# Mutating a nanobody against PrtN

The target is the pyocin activator protein PrtN: MSNTFAMLLAKHKATSLSLTEVREGYFPHLKTDKSLRALITKGEIKLPTFKAHPSRVAPLRVRVEDLATYLDTQAQTAA

The starting binder is a nanobody (VHH) of 113 residues: QVQLQESGGGLVQPGGSLRLSCAASGTLSDLFFLGWYRQAPGKERELVASINSFGQTKYAESVEGRFTISRDNVKNTLYLQMNSLKPEDTAMYYCRDPLGGSWGQGTQVTVSS

Backbone model:
Amino acid sequence: MSNTFAMLLAKHKATSLSLTEVREGYFPHLKTDKSLRALITKGEIKLPTFKAHPSRVAPLRVRVEDLATYLDTQAQTAA
Amino acid sequence: QVQLQESGGGLVQPGGSLRLSCAASGTLSDLFFLGWYRQAPGKERELVASINSFGQTKYAESVEGRFTISRDNVKNTLYLQMNSLKPEDTAMYYCRDPLGGSWGQGTQVTVSS
Repeated sequence: MSNTFAMLLAKHKATSLSLTEVREGYFPHLKTDKSLRALITKGEIKLPTFKAHPSRVAPLRVRVEDLATYLDTQAQTAA
Repeated sequence: QVQLQESGGGLVQPGGSLRLSCAASGTLSDLFFLGWYRQAPGKERELVASINSFGQTKYAESVEGRFTISRDNVKNTLYLQMNSLKPEDTAMYYCRDPLGGSWGQGTQVTVSS
């Protein structure tokens, strides 16, 4: 378990987050969840999402482990 | 969006010290990540040091033990203290939020005898 993953688990006390929680905690420059979702869909934010149950309208969630990987990767990105 | 501006670069002799500053137009403590990056002529930009909201820091192997990243939320400023400077540290230095930030113009550090 990475340091980032352990710290995120401790901070959020959850194994997955809503898009709202992700946006407010890590992308505060994005004003809407729709903006975050669009960047994820376009592949500009390489952050896996999932639905807790099968439904077209189920809200997207992010696994904390995947968020940790993303954050660690972005610290290394210099492009 | 928070805008970041680098300053504090200059010409220094090997073994010398400099402290870089990164001033923010918004509140630095709202950003989860902040980092210092550098680009030497003819090389790709690389991470030098990063700090997150948990206070965890990471350093490039080439600078560990010599450079210290810090955040002063009262002064709303990110710092990079660079000690024991070497000619290999010569580069343009940038501060950035890697999760949504743009690259600024940077501040030049030149280490030359």

The site is mostly helical. It takes in the target's N-terminal helix (Asn3 to Lys11), the stretch from Gly25 to His29, where a helix gives way to a loop, and the C-terminal helix and tip (Tyr70 to Ala79). The nanobody meets it with all three CDR loops and with framework residues such as Tyr37 and Leu47. Numbering is sequential along each chain and follows no antibody scheme.

All structures and binding outcomes here come from computation, and none has been measured. Each round places a mutation in the template, meaning the best design so far, and compares the result with that template.

## Round 1: L99F

Binder Leu99, in CDR3, packs against the target's Tyr26, Leu71 and Gln74. With the template as reference, predicted affinity decreases after L99F, and the variant has no reliable docked arrangement. Phenylalanine is also hydrophobic, so the likely difficulty is fitting a broad, rigid ring where a branched chain sat.

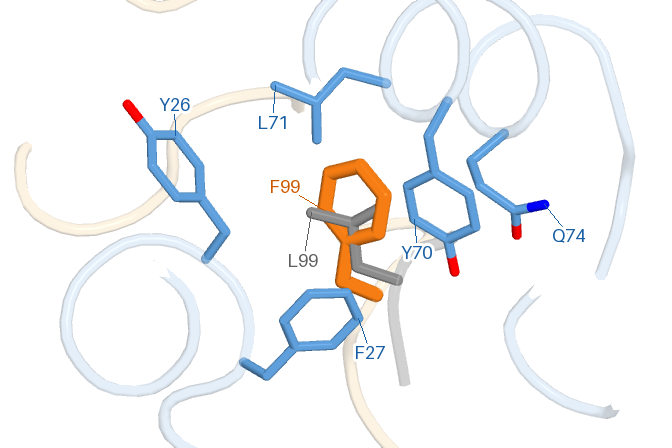
L99F near target Tyr26, Leu71 and Gln74, with the old side chain in gray, the new one in orange and target residues in blue. In every panel, a dashed line is a polar contact in that particular model; the text follows the consensus of the predictions, so the two can differ.

## Round 2: F33M

Binder Phe33, in CDR1, rests on Leu71 and Ala75 of the target's C-terminal helix. The model reports greatly improved binding for F33M, and this variant becomes the template.

Met33 touches the same residues, and the backbone of binder Pro98 gains a hydrogen bond to target Gln74. A flexible aliphatic chain may accommodate the helix better than a ring does, letting neighboring CDR3 settle against it.

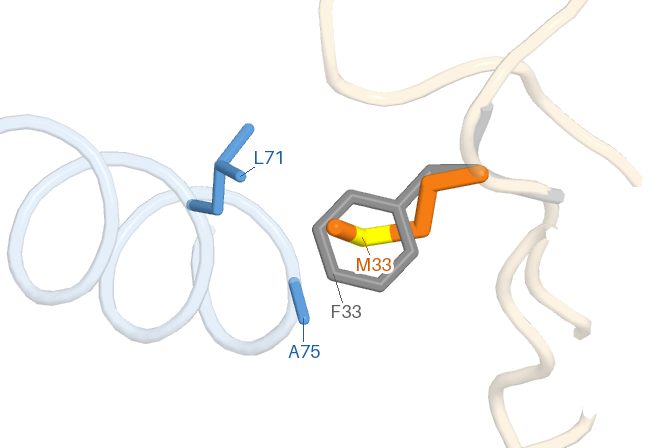
F33M beside target Leu71 and Ala75.

## Round 3: L99R

Binder Leu99 still lies against target Tyr26, Leu71 and Gln74. Placed in the template, L99R shifts predicted binding very unfavorably, and the model cannot place the nanobody with confidence. Arginine is long and charged, and this largely nonpolar patch probably offers little to repay the loss of the water around it.

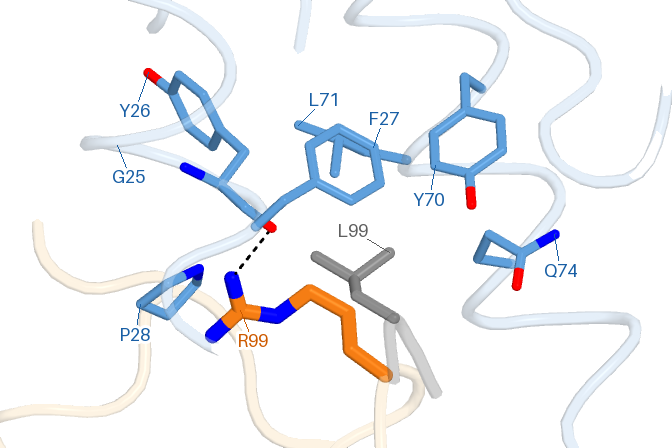
L99R near target Tyr26, Phe27, Leu71 and Gln74.

## Round 4: S50R

Binder Ser50, in CDR2, only grazes target Ala75. If we introduce S50R, we see much looser predicted binding, with no trustworthy pose. A light contact need not mean spare room: arginine plausibly crowds the helix, and alanine's methyl group cannot pair with its charge.

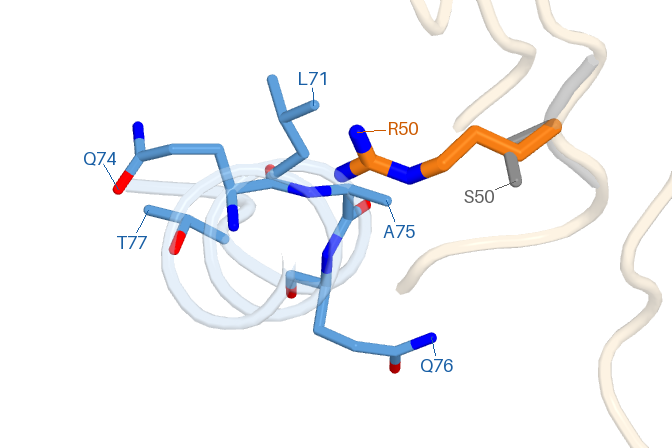
S50R, laid onto the template's pose, near target Gln74, Ala75 and Gln76.

## Round 5: F32L

Binder Phe32, in CDR1, touches both Tyr26 and Leu71, which lie far apart in the target's sequence. Computed affinity falls sharply with F32L, and the docking becomes uncertain. Leucine keeps the hydrophobic character, but it may lack the reach and flat face needed to cover both residues.

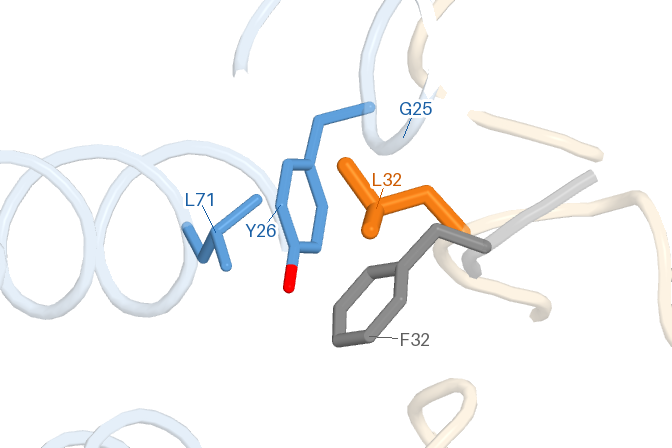
F32L beside target Gly25, Tyr26 and Leu71.

## Round 6: S50K

S50K puts lysine in place of binder Ser50, which brushes target Ala75. The model's verdict is severely impaired binding, without a dependable pose. Lysine is slimmer than arginine, yet it too would bring a long, charged chain into what appears to be a tight space.

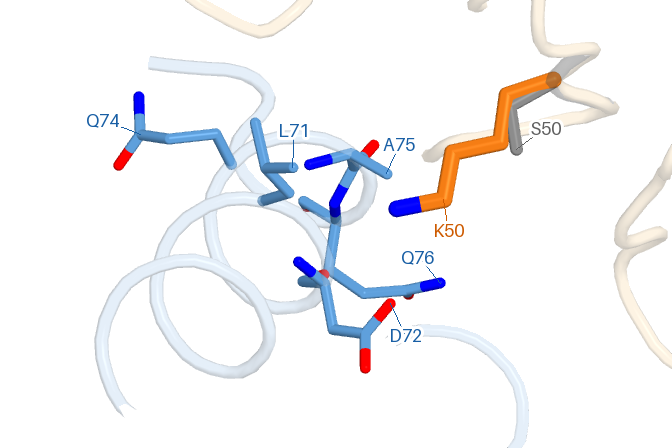
S50K, laid onto the template's pose, near target Asp72, Ala75 and Gln76.

## Round 7: F54Y

Binder Phe54, in CDR2, sits against Met7, Leu8 and Lys11 on the target's N-terminal helix. F54Y moves predicted binding strongly in the unfavorable direction.

Tyr54 keeps Met7 and Lys11 but loses Leu8. The only chemical addition is a hydroxyl, which may be hard to bury here and could push the ring out of its seat.

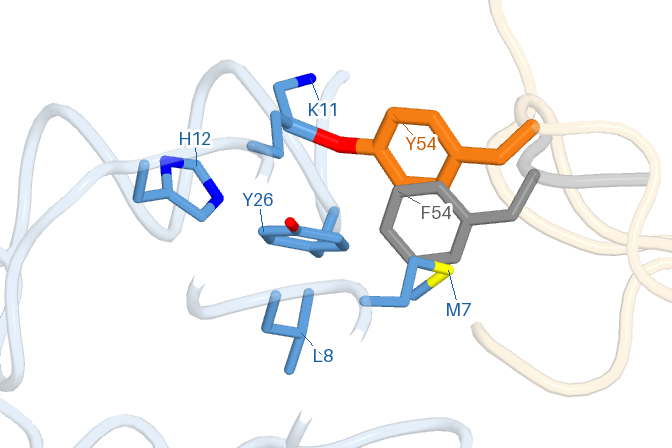
F54Y near target Met7, Leu8, Lys11 and His12.

## Round 8: P98D

Binder Pro98, in CDR3, packs on target Gln74 and Ala75, and its backbone hydrogen bonds to Gln74. With P98D, we can expect far looser binding, and no convincing complex emerges. Aspartate gives up proline's backbone restraint and replaces a nonpolar ring with a charge. Either change could be responsible.

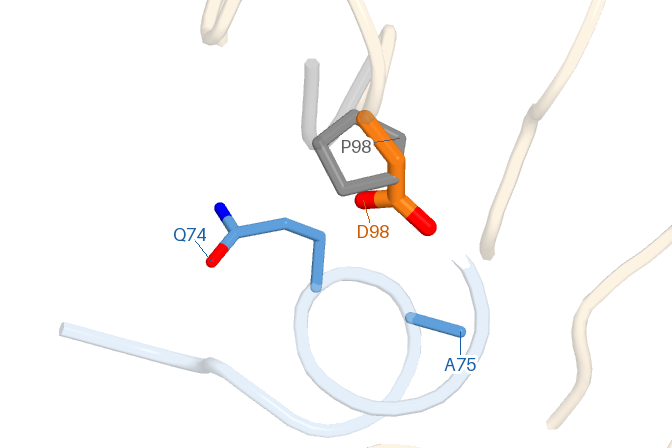
P98D, laid onto the template's pose, beside target Gln74 and Ala75.

## Round 9: L99F

L99F is now tested with Met33 present, while binder Leu99 contacts target Tyr26, Leu71 and Gln74 as before. Predicted affinity drops steeply relative to this template, and the pose is again unreliable. The mutation at position 33 has apparently not made this spot hospitable to a ring.

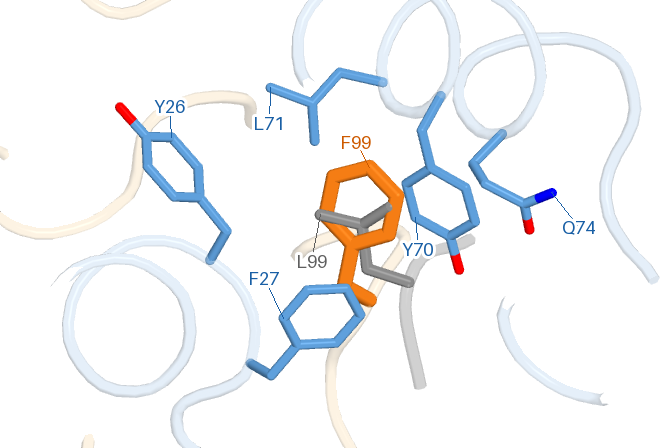
L99F near target Tyr26, Phe27, Tyr70, Leu71 and Gln74.

## Round 10: F54Q

F54Q exchanges the binder ring that lies on target Met7, Leu8 and Lys11 for an amide. The model predicts badly impaired binding and finds no well-defined pose. Polar glutamine is probably a poor partner for a surface formed by methionine, leucine and the hydrocarbon stem of lysine.

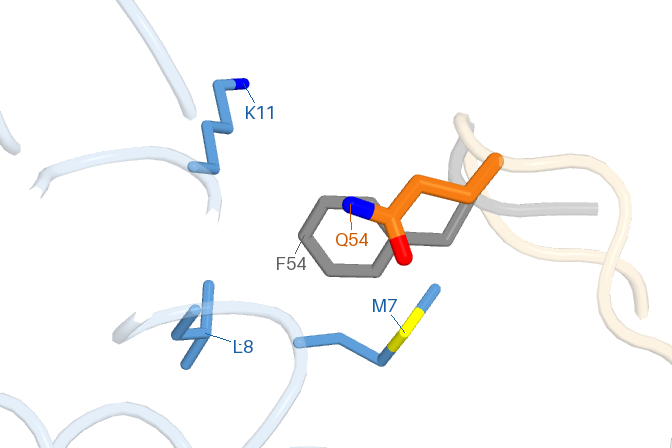
F54Q, laid onto the template's pose, beside target Met7, Leu8 and Lys11.

## Round 11: Q56P

In this template, binder Gln56 in CDR2 makes only glancing contact with target Asn3, Thr4 and Met7. Q56P causes a large unfavorable shift in computed binding and leaves the nanobody's placement in doubt. So little contact is at stake that the cause may lie in the backbone, where proline could distort the loop carrying Phe54.

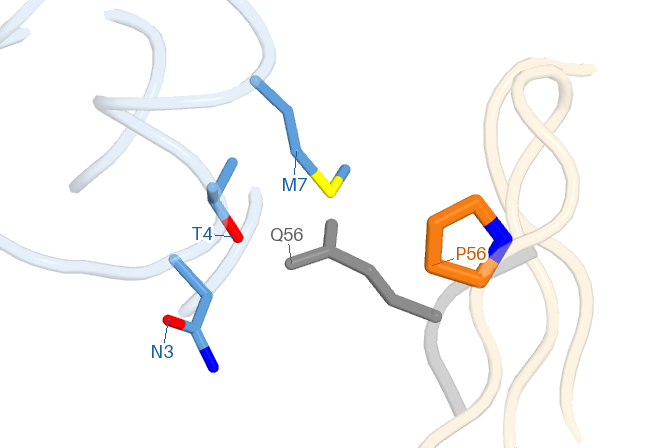
Q56P near target Asn3, Thr4 and Met7.

## Round 12: Q56Y

Binder Gln56, still skimming target Asn3, Thr4 and Met7, is next replaced by tyrosine. On introducing Q56Y, we see looser predicted binding.

Tyr56 does pack against Met7, but that brings no net benefit. The polar start of this helix may suit an amide better than a bulky ring.

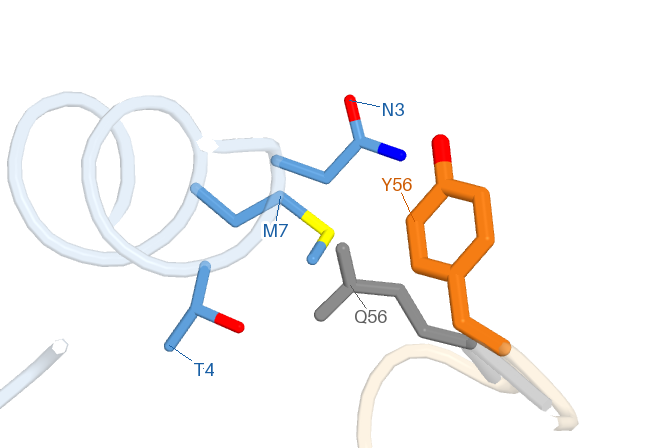
Q56Y near target Asn3, Thr4 and Met7.

## Round 13: M33L

Binder Met33 packs against target Leu71 and Ala75. Predicted affinity increases with M33L, and the variant is carried forward as the template.

Leu33 retains only Ala75, while the surrounding interface adjusts. Binder Gln56 gains a hydrogen bond to target Thr4, and binder Lys58 gains one to the backbone of target Asp72. Binder Tyr37 moves its packing from target Ala78 to Ala79. Meanwhile, binder Arg45 loses contact with target Ala78, and the hydrogen bond from binder Pro98 to target Gln74 disappears.

That bond is therefore not required for an advantage over Phe33. Compact leucine may simply let the whole binding face seat better, though no single contact explains the gain.

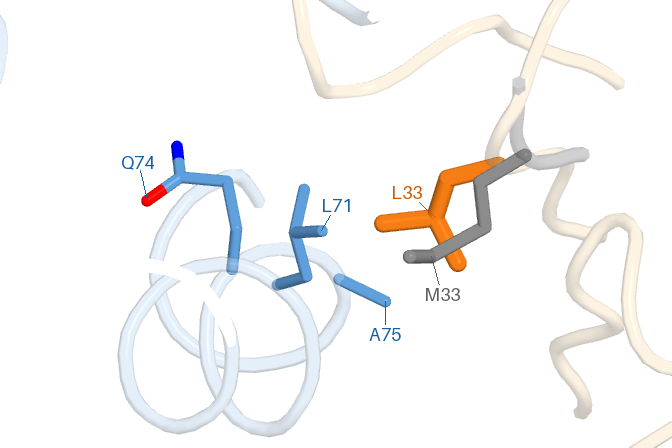
M33L beside target Leu71, Gln74 and Ala75.

## Round 14: G100Q

Binder Gly100, in CDR3, makes a faint contact with target His29. For G100Q, the model returns heavily impaired binding.

Gln100 packs on His29, and other contacts rearrange. Binder Lys58 trades its bond to the backbone of target Asp72 for a salt bridge with that residue, and binder Arg96 bonds to the backbone of target Thr77. Binder Tyr37 returns from target Ala79 to Ala78, and binder Leu47 loses target Ala75. These exchanges do not account for so large a drop. CDR3 may need a backbone shape that glycine adopts most easily.

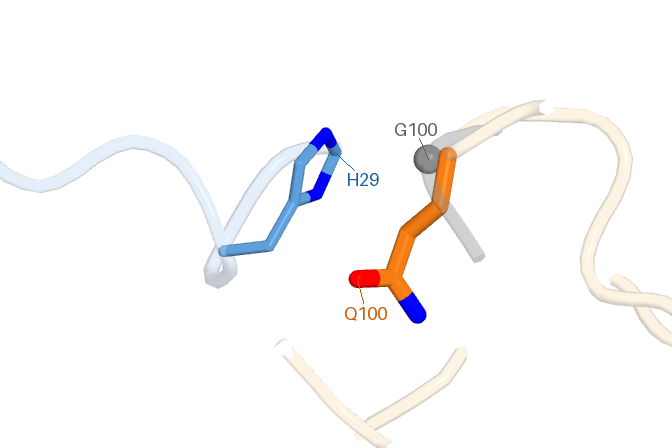
G100Q beside target His29.

## Round 15: F54V

Binder Phe54 continues to cover target Met7, Leu8 and Lys11. In this template, F54V shifts modelled binding a long way for the worse, and the docking is unresolved. Valine is nonpolar but probably too short to span residues on successive turns of the helix.

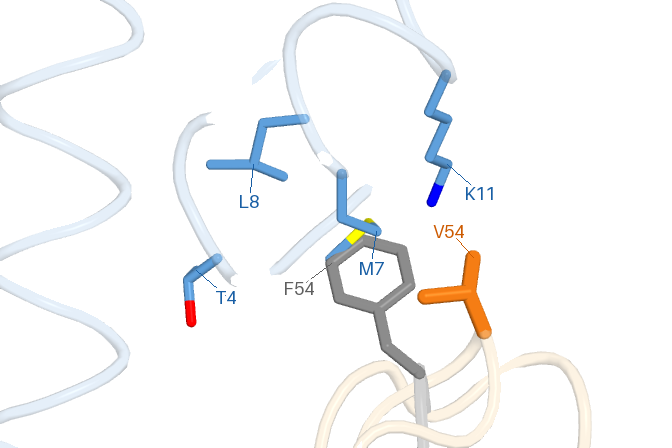
F54V near target Thr4, Met7, Leu8 and Lys11.

## Round 16: F54L

F54L offers a longer aliphatic chain in place of the binder ring on target Met7, Leu8 and Lys11. We see much weaker predicted binding, again without a credible pose. Taken with the tyrosine, glutamine and valine variants, this suggests that the patch needs a side chain that is broad, flat and entirely nonpolar.

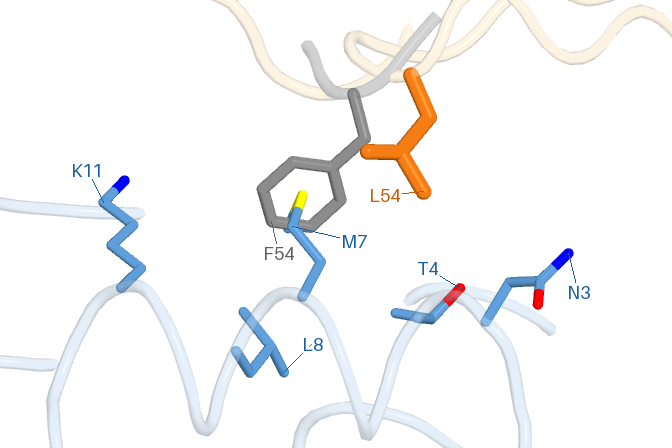
F54L near target Met7, Leu8 and Lys11.

## Round 17: Q56N

Binder Gln56 now hydrogen bonds to target Thr4. Predicted affinity is roughly maintained after Q56N, and the template keeps glutamine.

Asn56 bonds to target Asn3 instead. The shorter amide seems to swap one polar partner for its neighbor at little cost, a tolerance not seen for proline or tyrosine.

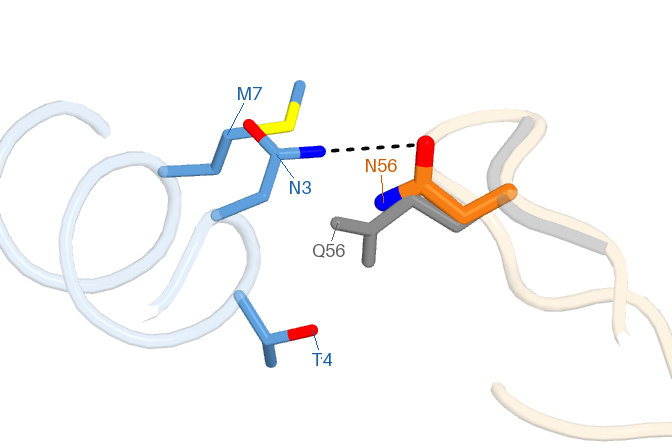
Q56N near target Asn3, Thr4 and Met7.

## Round 18: S50E

Binder Ser50 remains at the fringe of target Ala75. The model's result for S50E is greatly impaired binding.

Glu50 packs against Ala75 but forms no salt bridge with the target. Since both charge signs fare badly here, the likely problem is confining a long, charged chain of either kind.

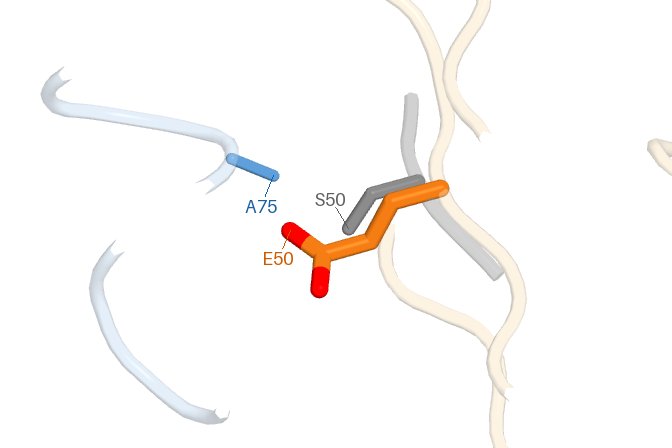
S50E beside target Ala75.

## Round 19: S50N

S50N replaces binder Ser50, lightly touching target Ala75, with a neutral amide. It shifts predicted binding unfavorably, though by less than the charged replacements did against their templates.

Asn50 packs on Ala75 and hydrogen bonds to its backbone, but binder Tyr37 loses its own bond to that backbone and slips from target Ala79 to Ala78. Binder Leu47 also loses target Ala75, while binder Lys58 picks up target Gln76. Even this modest enlargement appears to displace existing contacts as it makes new ones.

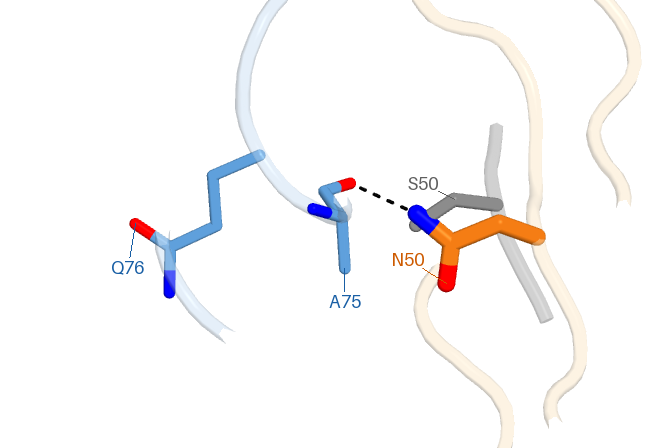
S50N beside target Ala75 and Gln76.

## The final design: F33L

The best design overall is the template from round 13. It differs from the start only by F33L, reached by way of methionine. It is predicted to bind far better than the starting nanobody, and its interface is modelled with confidence.

Its sequence is: QVQLQESGGGLVQPGGSLRLSCAASGTLSDLFLLGWYRQAPGKERELVASINSFGQTKYAESVEGRFTISRDNVKNTLYLQMNSLKPEDTAMYYCRDPLGGSWGQGTQVTVSS

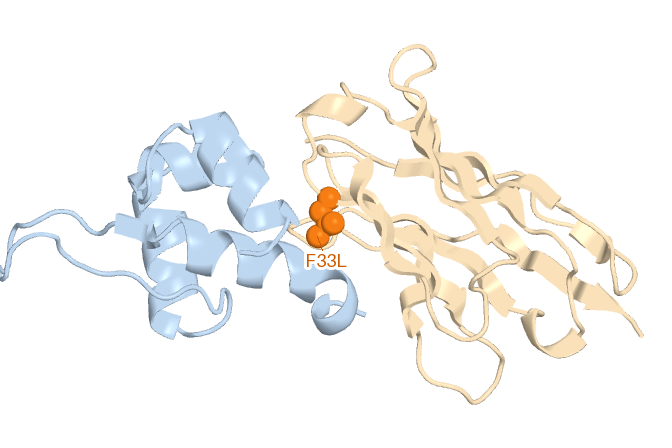
The whole final complex, with the target in pale blue, the binder in pale orange and the F33L side chain as orange spheres.

## What PrtN wants from a binder

The predictions favor a close fit around Ala75 on the target's C-terminal helix. Binder Leu33, Leu47 and Pro98 pack against it, and binder Tyr37 hydrogen bonds to its backbone. Position 33 does best with a compact aliphatic chain: leucine, then methionine, then phenylalanine. Position 50 does best with small, neutral serine. Binder Lys58 and Arg96 add hydrogen bonds to the target backbone at Asp72 and Ala78, although they, like Tyr37 and Leu47, were never varied.

On the neighboring hydrophobic surfaces, the predictions favor specific shapes. Binder position 32 prefers phenylalanine against target Tyr26 and Leu71, and position 99 prefers leucine against target Phe27, Tyr70, Leu71 and Gln74. Position 54 calls for an unmodified phenyl ring on target Met7, Leu8 and Lys11. At the polar edge, position 56 accepts either glutamine or asparagine, facing target Thr4 or Asn3.

The models argue against charge at binder positions 50, 98 and 99, proline or tyrosine at 56, and replacing Gly100 with glutamine. They also caution against treating hydrophobic residues as interchangeable, or judging a mutation by its new contact alone, since the rest of the interface can shift in response.